# A nanobody against the edge of a sheet in aspartate/glutamate leucyltransferase

The surface that this nanobody covers on bacterial aspartate/glutamate leucyltransferase consists mostly of β-strands, bordered by the N-terminal loop and a short stretch of helix. Charged side chains lie beside a patch of aromatic and aliphatic ones. Every structure and binding effect described here is computed, and none has been measured.

Target sequence: MHILNRDIEFVEEGRECSYFNEQVSDIRYRYLHSCSTEQYQLMLERGWRRFGKMHFVPECKACTKCISMRIDVANYKFSKSEKRVISKNKDTKLFIRPPSITMEHLNLYDKYHKFMNEKKNWPYSPIEPNEYIKSYVDAKEEYAKEFLYVRDDKLIGVALVDVLPKSISAIYCYYDHDYQDLSIGKFSVLAQIKIAKEMKIPYIYLGYWIKDHYSMGYKESYNPFEVLKNRASLDQDTIWEKYEL

Starting nanobody: EVQLVESGGGLVQPGGSLRLSCAASGRINQIGGMAWYRQAPGKGRELVAGIRQDKSTIYADSVKGRFTISRDNAKNTLYLQMNSLRPEDTAVYYCAAGPDGGNPPGFIIPDDLFYWGQGTLVTVSS

Modelled complex:
């Protein structure tokens, strides 16, 4: 039996939190067969993220440490170290296309995750093409893009990025660790800021920030930024506040 | 290659309870995630609850707090304990199974639930 046309909303409860030992993680999911630019903008403002057609937002009962954050593009000034990363990438070409899948994508994705398994003990299994499609290609809305970073005629980085009139959302980034001196992960965020400034897009959503966390705390280095203060439904107003470091 | 057989449906009054079972047989090592869907007359199938191999649980908002999904991996049996039943819960209830799907929990999506039972009717009426 095949049920293709229903959106699905549910909560997954009781899983071990990925970030804090002995904390319980609850996550609300929406699987949306389509999601308009207008609906997605409202969801982004309310802390929702996505992989493919699956949208999610934390709903942990006791913990509020996963904080939705967005970069304040209009007031953003590049630091000396950020300008150095930009300069190192002057010969890196950026191509922006609808999301796609090729053997190059799969090979680079696998290479990245093998390296992260070795370096940071991330779980690893070889990527299946269908898994890549579901996570990164399936959502075909006009805002869904991939940023392709090319150096020496070689694909060295891919970022999955949504570009909306009022938002950029950084979904995921993977890159070739043999080019680690180029800092492609960081360069991709800086490139998104430059594009947002040019297009007069006011905010970049980097997902969830966890203050003082070894792997989720780095996002505060992209300042100034704002944080979401409330868990608003789609028909309630949001409260975003400038974060004072 | 995997067979799913539901049981436990029947007629119950509002406020009552019912326990559904789904026995799995065949190539059961292909089963990771399991779910209950239901279909009321004239409506499409909707998610009721899901459960991973590690027994973490998933609930639709309409049943949360009233229904409890569980599984016995040794018996390859899925259960749905339904309490505080309402007329709106009247439907044919289907057991479904597929790979676990990882994160996000893709298995809950009907396209990833490869095996379906024939259904068991639950009627909630005074």
């Amino acid at each position: 039996m095949h049920i293709l046309n229903r959106d699905i909303e549910f909560v997954e409860e009781g899983r071990e939190c990925s970030y804090f030992n002995e904390q319980v993680s609850d996550i609300r999911y929406r699987y949306l067969h389509s999601c308009s630019t207008e609906q997605y903008q409202l969801m982004l403002e309310r802390g929702w993220r996505r992989f493919g057609k699956m949208h999610f937002v934390p709903e942990c009962k006791a913990c509020t440490k996963c904080i939705s954050m967005r970069i304040d593009v209009a007031n953003y000034k590049f630091s000396k170290s950020e300008k150095r990363v930009i300069s190192k990438n002057k010969d890196t070409k950026l191509f922006i296309r609808p999301p796609s899948i090729t053997m190059e994508h799969l090979n680079l994705y696998d290479k990245y995750h093998k390296f992260m398994n070795e370096k940071k003990n991330w779980p690893y299994s070889p990527i299946e093409p269908n898994e890549y499609i579901k996570s990164y290609v399936d959502a075909k809305e006009e805002y869904a893009k991939e940023f392709l970073y090319v150096r020496d005629d070689k694909l060295i980085g891919v970022a999955l990025v949504d570009v909306l009139p009022k938002s950029i959302s950084a979904i995921y980034c993977y890159y070739d660790h043999d080019y680690q001196d180029l800092s492609i992960g960081k360069f991709s965020v800086l490139a998104q800021i430059k594009i947002a400034k040019e297009m007069k897009i006011p905010y970049i959503y980097l997902g969830y920030w966890i203050k003082d966390h070894y792997s989720m705390g780095y996002k505060e280095s992209y300042n100034p930024f704002e944080v979401l203060k409330n868990r608003a439904s789609l028909d309630q107003d949001t409260i975003w506040e400038k974060y004072e470091l | 290659e995997v067979q799913l057989v539901e049981s436990g449906g029947g007629l119950v009054q509002p406020g009552g309870s019912l326990r559904l079972s789904c026995a799995a047989s065949g190539r059961i090592n292909q089963i990771g995630g399991m779910a209950w869907y239901r279909q009321a007359p004239g409506k499409g199938r909707e998610l009721v609850a899901g459960i991973r191999q590690d027994k973490s649980t998933i609930y639709a908002d309409s049943v949360k707090g009233r229904f409890t999904i569980s599984r016995d991996n040794a018996k390859n049996t899925l259960y749905l304990q339904m309490n505080s039943l309402r007329p709106e819960d009247t439907a044919v209830y289907y057991c479904a199974a597929g790979p676990d799907g990882g994160n996000p929990p893709g298995f809950i999506i009907p396209d990833d639930l490869f095996y379906w039972g024939q259904g068991t009717l639950v009627t909630v009426s005074s």

Residues are numbered sequentially along each chain, without an antibody numbering scheme. In the starting model, the binder's CDR2 pairs with the backbone of target Val11 and Glu13 and meets the charges of Glu12 and Arg15. CDR3 lies over target Phe10, Tyr29, Tyr31 and Met54. Each mutant is made from the incumbent, the best design so far, and compared with it.

## CDR2 and the interface margins

With glutamine in place of Asp54 and methionine in place of Pro110, predicted binding is essentially unchanged. Binder position 54 trades a salt bridge with target Arg15 for a glancing contact with Glu16, and position 110 in CDR3 loses its packing against target Ile3. The pose also shifts, which complicates interpretation, but neither original contact appears indispensable. The starting design remains the incumbent.

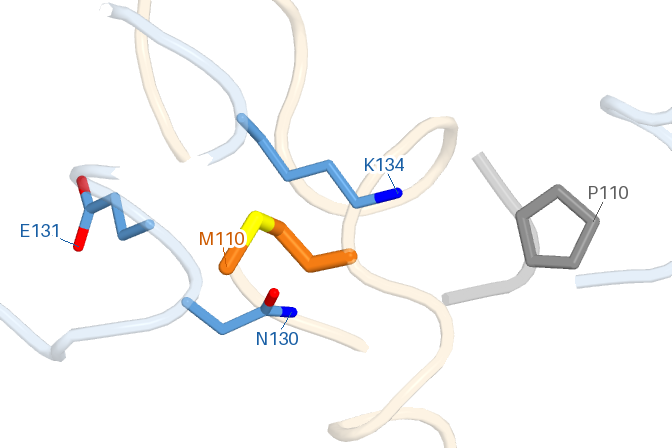
Methionine in place of Pro110 near target Asn130, Glu131 and Lys134, with the old binder laid onto the new pose; the old side chain is gray, the new one orange and target residues blue. Here and below, any dashes link polar atoms that lie close in one sampled model; the discussion ignores those that don't recur across predictions.

Valine in place of Arg52 greatly reduces predicted binding. The binder's arginine forms a salt bridge with target Glu12 and rests against Arg15, despite their like charges. The mutant has no reliable pose, but a short, neutral side chain cannot supply that bridge, which is a plausible cause.

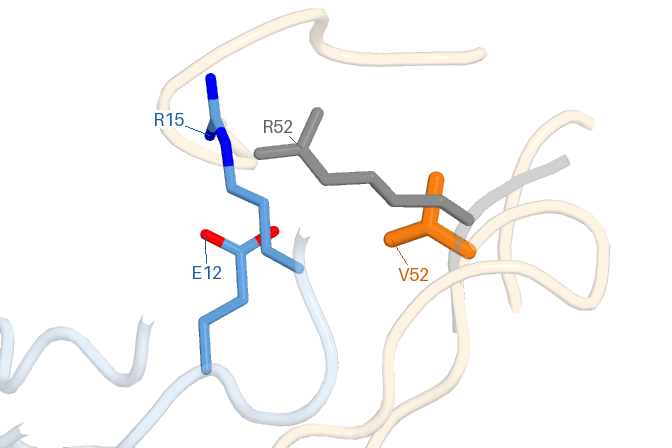
Valine in place of Arg52, with target Glu12 and Arg15.

Alanine in place of Ile58 comes out ahead in the prediction and is carried forward. The smaller residue still touches target Phe10 and Glu12, while binder Arg45 and Pro104 lose contact with target Met1 and Tyr29, respectively. These changes do not explain the gain, although a methyl group may fit more easily beside the paired strands.

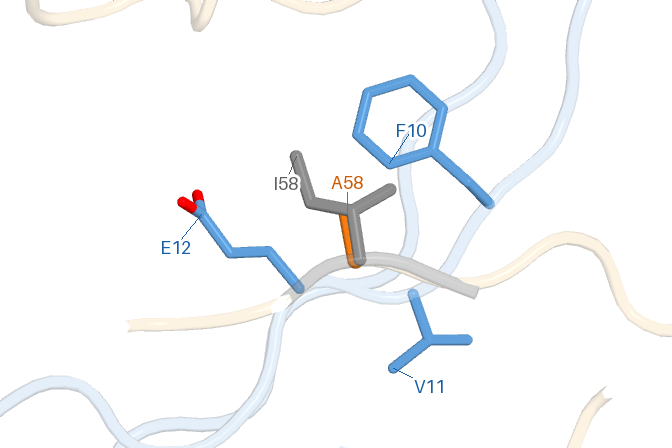
Alanine in place of Ile58, with target Phe10, Val11 and Glu12.

A mutant with lysine in place of Ala58 and tyrosine in place of Phe107 is expected to be a far weaker binder. In the incumbent, both positions touch target Glu12, and Ala58 also meets target Phe10. The mutant cannot be placed with confidence. A long, charged side chain may be hard to accommodate against Phe10, but this pair alone cannot apportion the loss.

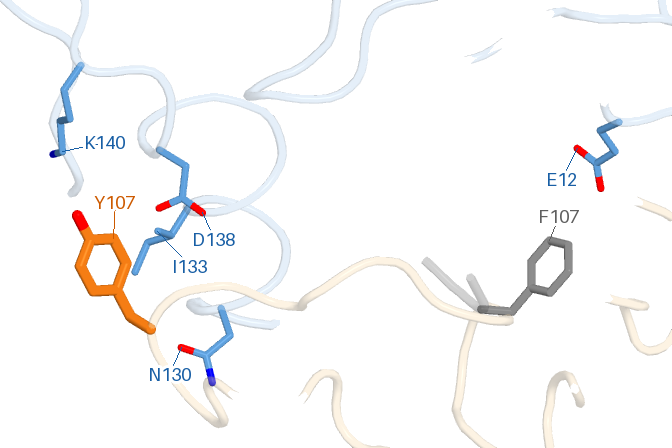
Tyrosine in place of Phe107, with the mutant laid onto the earlier pose near target Glu12, Asn130, Ile133, Asp138 and Lys140.

Tryptophan in place of Arg52 is computed to be strongly unfavorable, and no dependable pose emerges. Neither a large aromatic residue nor the smaller valine substitutes for arginine, which suggests that its charge pairing with target Glu12 matters more than bulk against Arg15.

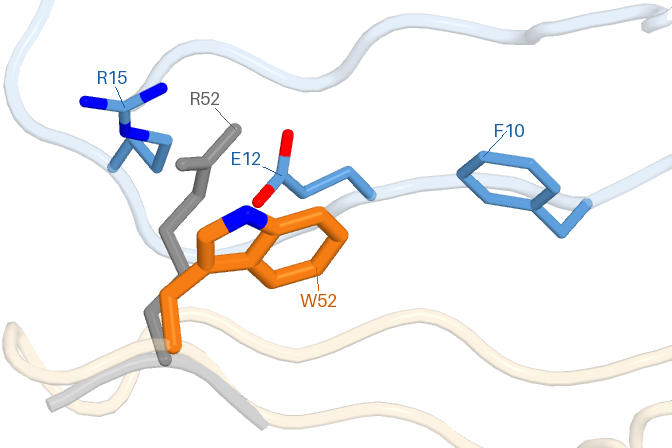
Tryptophan in place of Arg52, with the mutant laid onto the earlier pose near target Phe10, Glu12 and Arg15.

Combining valine in place of Arg52 with arginine in place of Ser56 reduces predicted binding. Val52 makes no lasting contact. Binder Arg56 takes over the salt bridge to target Glu12, replacing the serine's hydrogen bond, and lies close to the like charge of target Arg15. The loss is milder than with valine alone in the starting design, so the relocated charge may compensate in part.

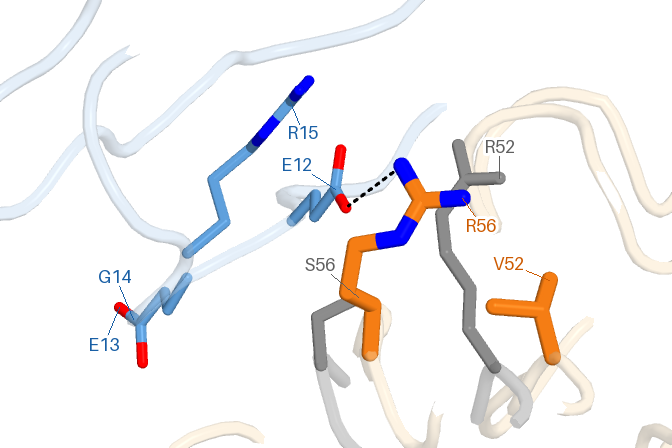
Arginine in place of Ser56 and valine in place of Arg52, with target Glu12, Glu13, Gly14 and Arg15.

## The paired strand and the aromatic patch

With aspartate in place of Ser56 and valine in place of Ile109, the design comes out far behind in the prediction. The incumbent's serine hydrogen-bonds to target Glu12, and its isoleucine lies against target Tyr31 and Met54. Aspartate could repel Glu12 and valine could loosen the packing, but the mutant's pose is uncertain and the two effects cannot be separated.

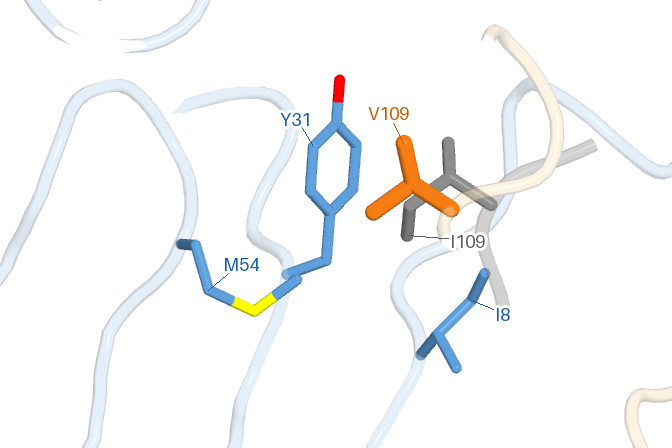
Valine in place of Ile109, with target Ile8, Tyr31 and Met54.

Arginine in place of Thr57, together with phenylalanine in place of Ile109, leaves predicted binding about the same, and the incumbent stands. Position 57 keeps its backbone hydrogen bond to target Glu13, whereas Phe109 loses the contacts with target Tyr31 and Met54. Elsewhere, hydrogen bonds form to target Arg6 and Glu9, while the salt bridge from binder Asp112 to target Lys134 disappears. Gains and losses may be cancelling.

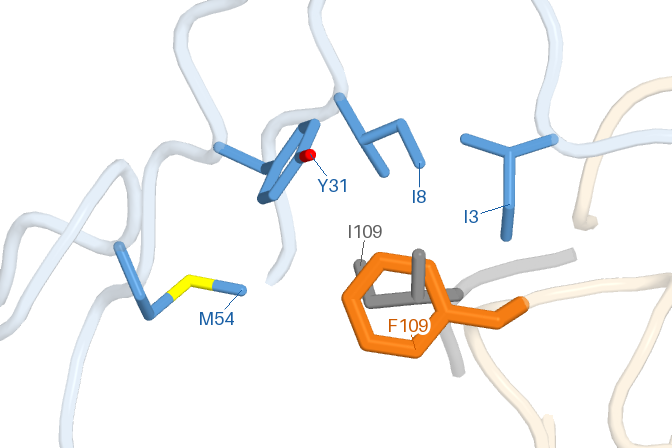
Phenylalanine in place of Ile109, with target Ile3, Ile8, Tyr31 and Met54.

The pairing of arginine in place of Asp54 and isoleucine in place of Pro105 is predicted to be harmful. Asp54 only grazes target Arg15 in the incumbent, and its replacement finds no stable partner. Ile105 keeps the proline's contacts with target Tyr29 and Met54 but exchanges Phe10 for Tyr31, while binder Pro104 leaves Met54. Either a positive charge near Arg15 or the loss of proline's rigidity could be responsible.

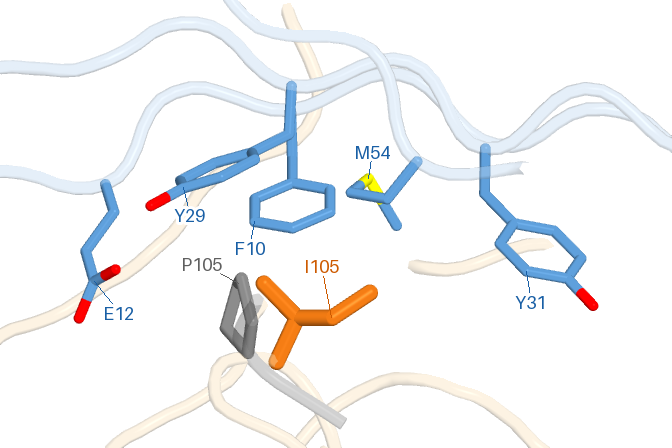
Isoleucine in place of Pro105, with target Phe10, Glu12, Tyr29, Tyr31 and Met54.

Phenylalanine in place of Gly106 with valine in place of Ile108 greatly improves predicted binding, and both mutations join Ala58 in the incumbent. Where glycine has no persistent contact, the new ring packs against target Tyr31, Met54 and Lys134. Val108 retains the contact with target Phe10, and binder Pro105 gains one with target Glu12. Added burial of nonpolar surface is a likely explanation, although this mutant does not isolate either change.

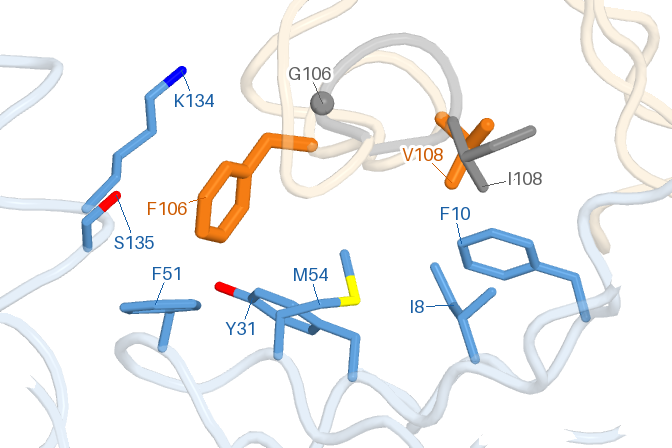
Phenylalanine in place of Gly106 and valine in place of Ile108, with target Ile8, Phe10, Tyr31, Phe51, Met54, Lys134 and Ser135.

Arginine in place of Thr57, now on its own, is computed to be favorable and is retained. The backbone hydrogen bond to target Glu13 persists, binder Ser56 gains a hydrogen bond to target Glu12, and Ala58 stops touching that glutamate. The arginine forms no salt bridge, so attraction to this acidic strand is only a conjecture. Its earlier neutral showing may reflect the accompanying Phe109 or the different CDR3 background.

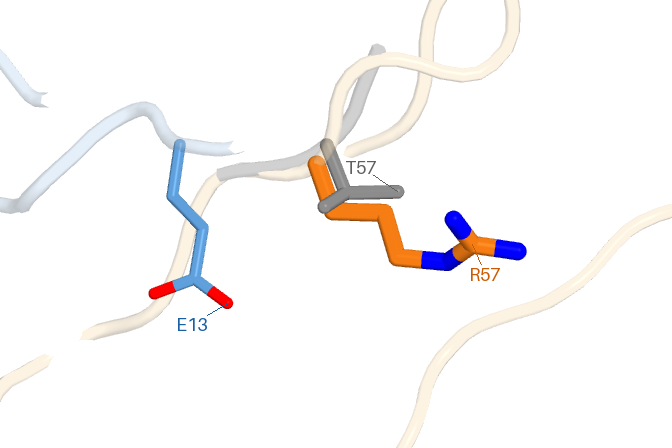
Arginine in place of Thr57, with target Glu13.

Leucine in place of Ile109 is predicted to be harmless but offers no advantage, so isoleucine stays. Leucine keeps target Tyr31 and loses Met54, while binder Phe106 loses its own contact with Tyr31. New contacts from binder Arg45 to target Arg6 and from binder Pro110 to target Ile3 may offset the thinner packing.

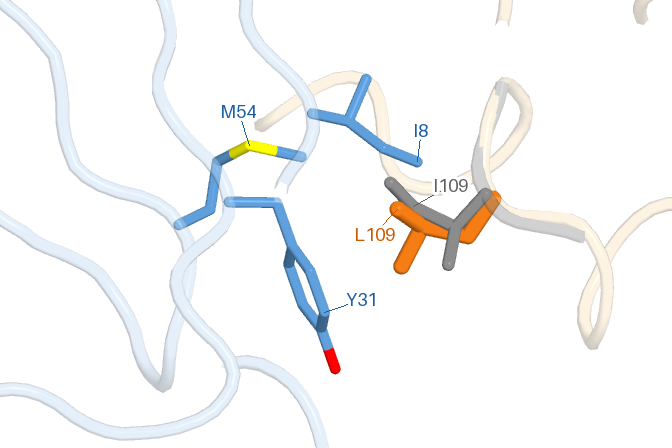
Leucine in place of Ile109, with target Ile8, Tyr31 and Met54.

## CDR1 and the helix-facing side of CDR3

The mutant with asparagine in place of Gly33 is expected to be a weaker binder. Neither residue at this CDR1 position makes sustained contact with the target, so the contacts offer no explanation. An added side chain might disturb the binder's own loops.

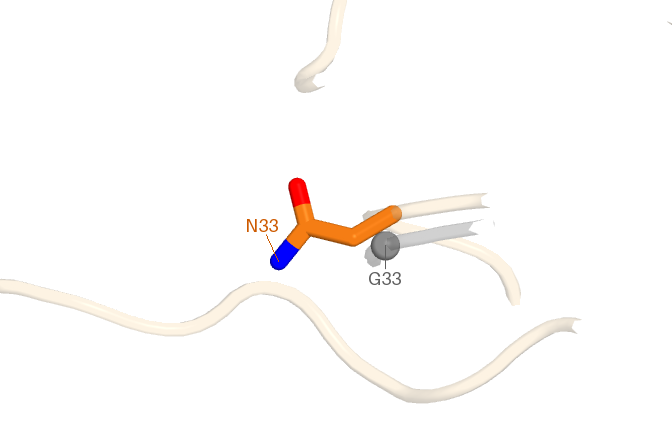
Asparagine in place of Gly33, with no target residue close enough to be drawn.

Phenylalanine in place of Leu113 comes out behind in the prediction. The leucine has no regular target partner, and the ring merely brushes target Asn130. Some packing is gained elsewhere, but neighboring binder Asp112 loses its salt bridge to target Lys134. That loss may contribute, although the same bridge disappears in an earlier mutant at no net cost.

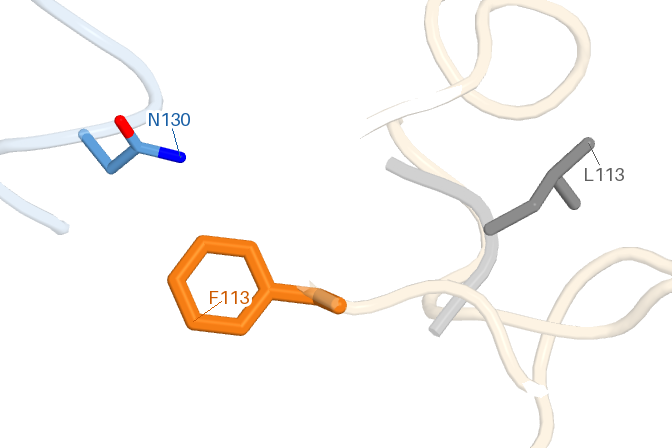
Phenylalanine in place of Leu113 near target Asn130, with the old binder laid onto the new pose.

With tyrosine in place of Phe107 alone, predicted binding is effectively unchanged, and the mutation is not kept. Either ring only skims target Glu12. This tolerance points to Lys58 as the likelier cause of the earlier double mutant's large loss, though the incumbent has changed since then.

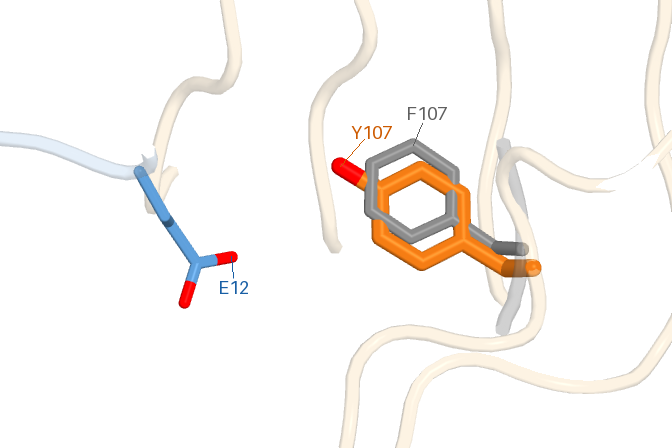
Tyrosine in place of Phe107, with target Glu12.

Glutamine in place of Phe106 is computed to be unfavorable. It still reaches target Lys134 but loses Tyr31 and Met54, while binder Pro110 gains contact with target Ile3. Because Val108 is present in both designs, the comparison supports a contribution from the ring itself, which probably covers the nonpolar patch better than a flexible amide can.

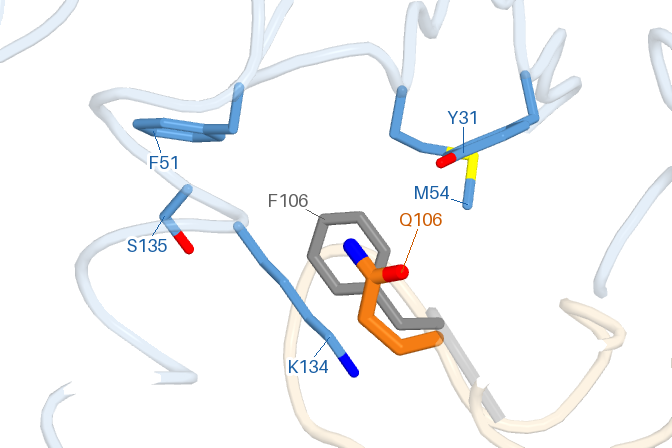
Glutamine in place of Phe106, with target Tyr31, Phe51, Met54, Lys134 and Ser135.

## The interface as a whole

The best design carries arginine in place of Thr57, alanine in place of Ile58, phenylalanine in place of Gly106 and valine in place of Ile108. Its interface is modelled with confidence, and it is expected to be a far stronger binder than the starting nanobody.

Final nanobody: EVQLVESGGGLVQPGGSLRLSCAASGRINQIGGMAWYRQAPGKGRELVAGIRQDKSRAYADSVKGRFTISRDNAKNTLYLQMNSLRPEDTAVYYCAAGPDGGNPPFFVIPDDLFYWGQGTLVTVSS

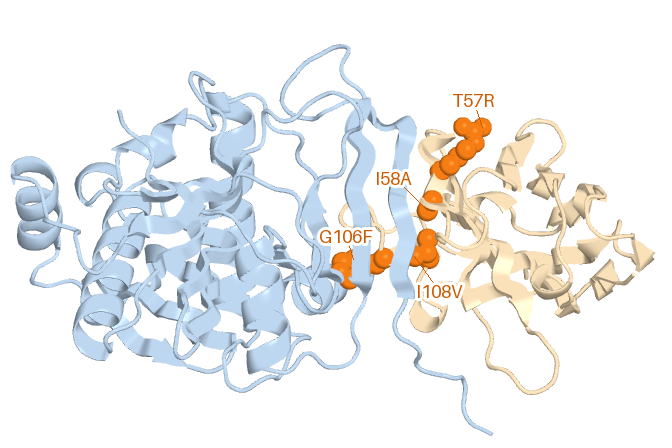
The whole final complex, with the target in pale blue, the binder in pale orange and the side chains that differ from the start as orange spheres.

The predictions favor a binder that combines strand pairing through CDR2 with nonpolar packing through CDR3. In CDR2, the backbones of positions 57 and 59 pair with target Glu13 and Val11. The preferred side chains are arginine at 52 for the salt bridge to target Glu12, arginine at 57, and a small alanine at 58 against target Phe10, with Ser56 supplying hydrogen bonds. In CDR3, the predictions favor phenylalanine at 106 against target Tyr31, Met54 and Lys134. Binder Pro104, Pro105, Val108 and either isoleucine or leucine at 109 complete the cover of the aromatic patch.

They disfavor hydrophobic replacements for binder Arg52, glutamine at 106, asparagine at 33 and phenylalanine at 113. Lysine at 58, aspartate at 56, arginine at 54 and isoleucine at 105 also warrant caution, although the evidence against each comes only from a double mutant.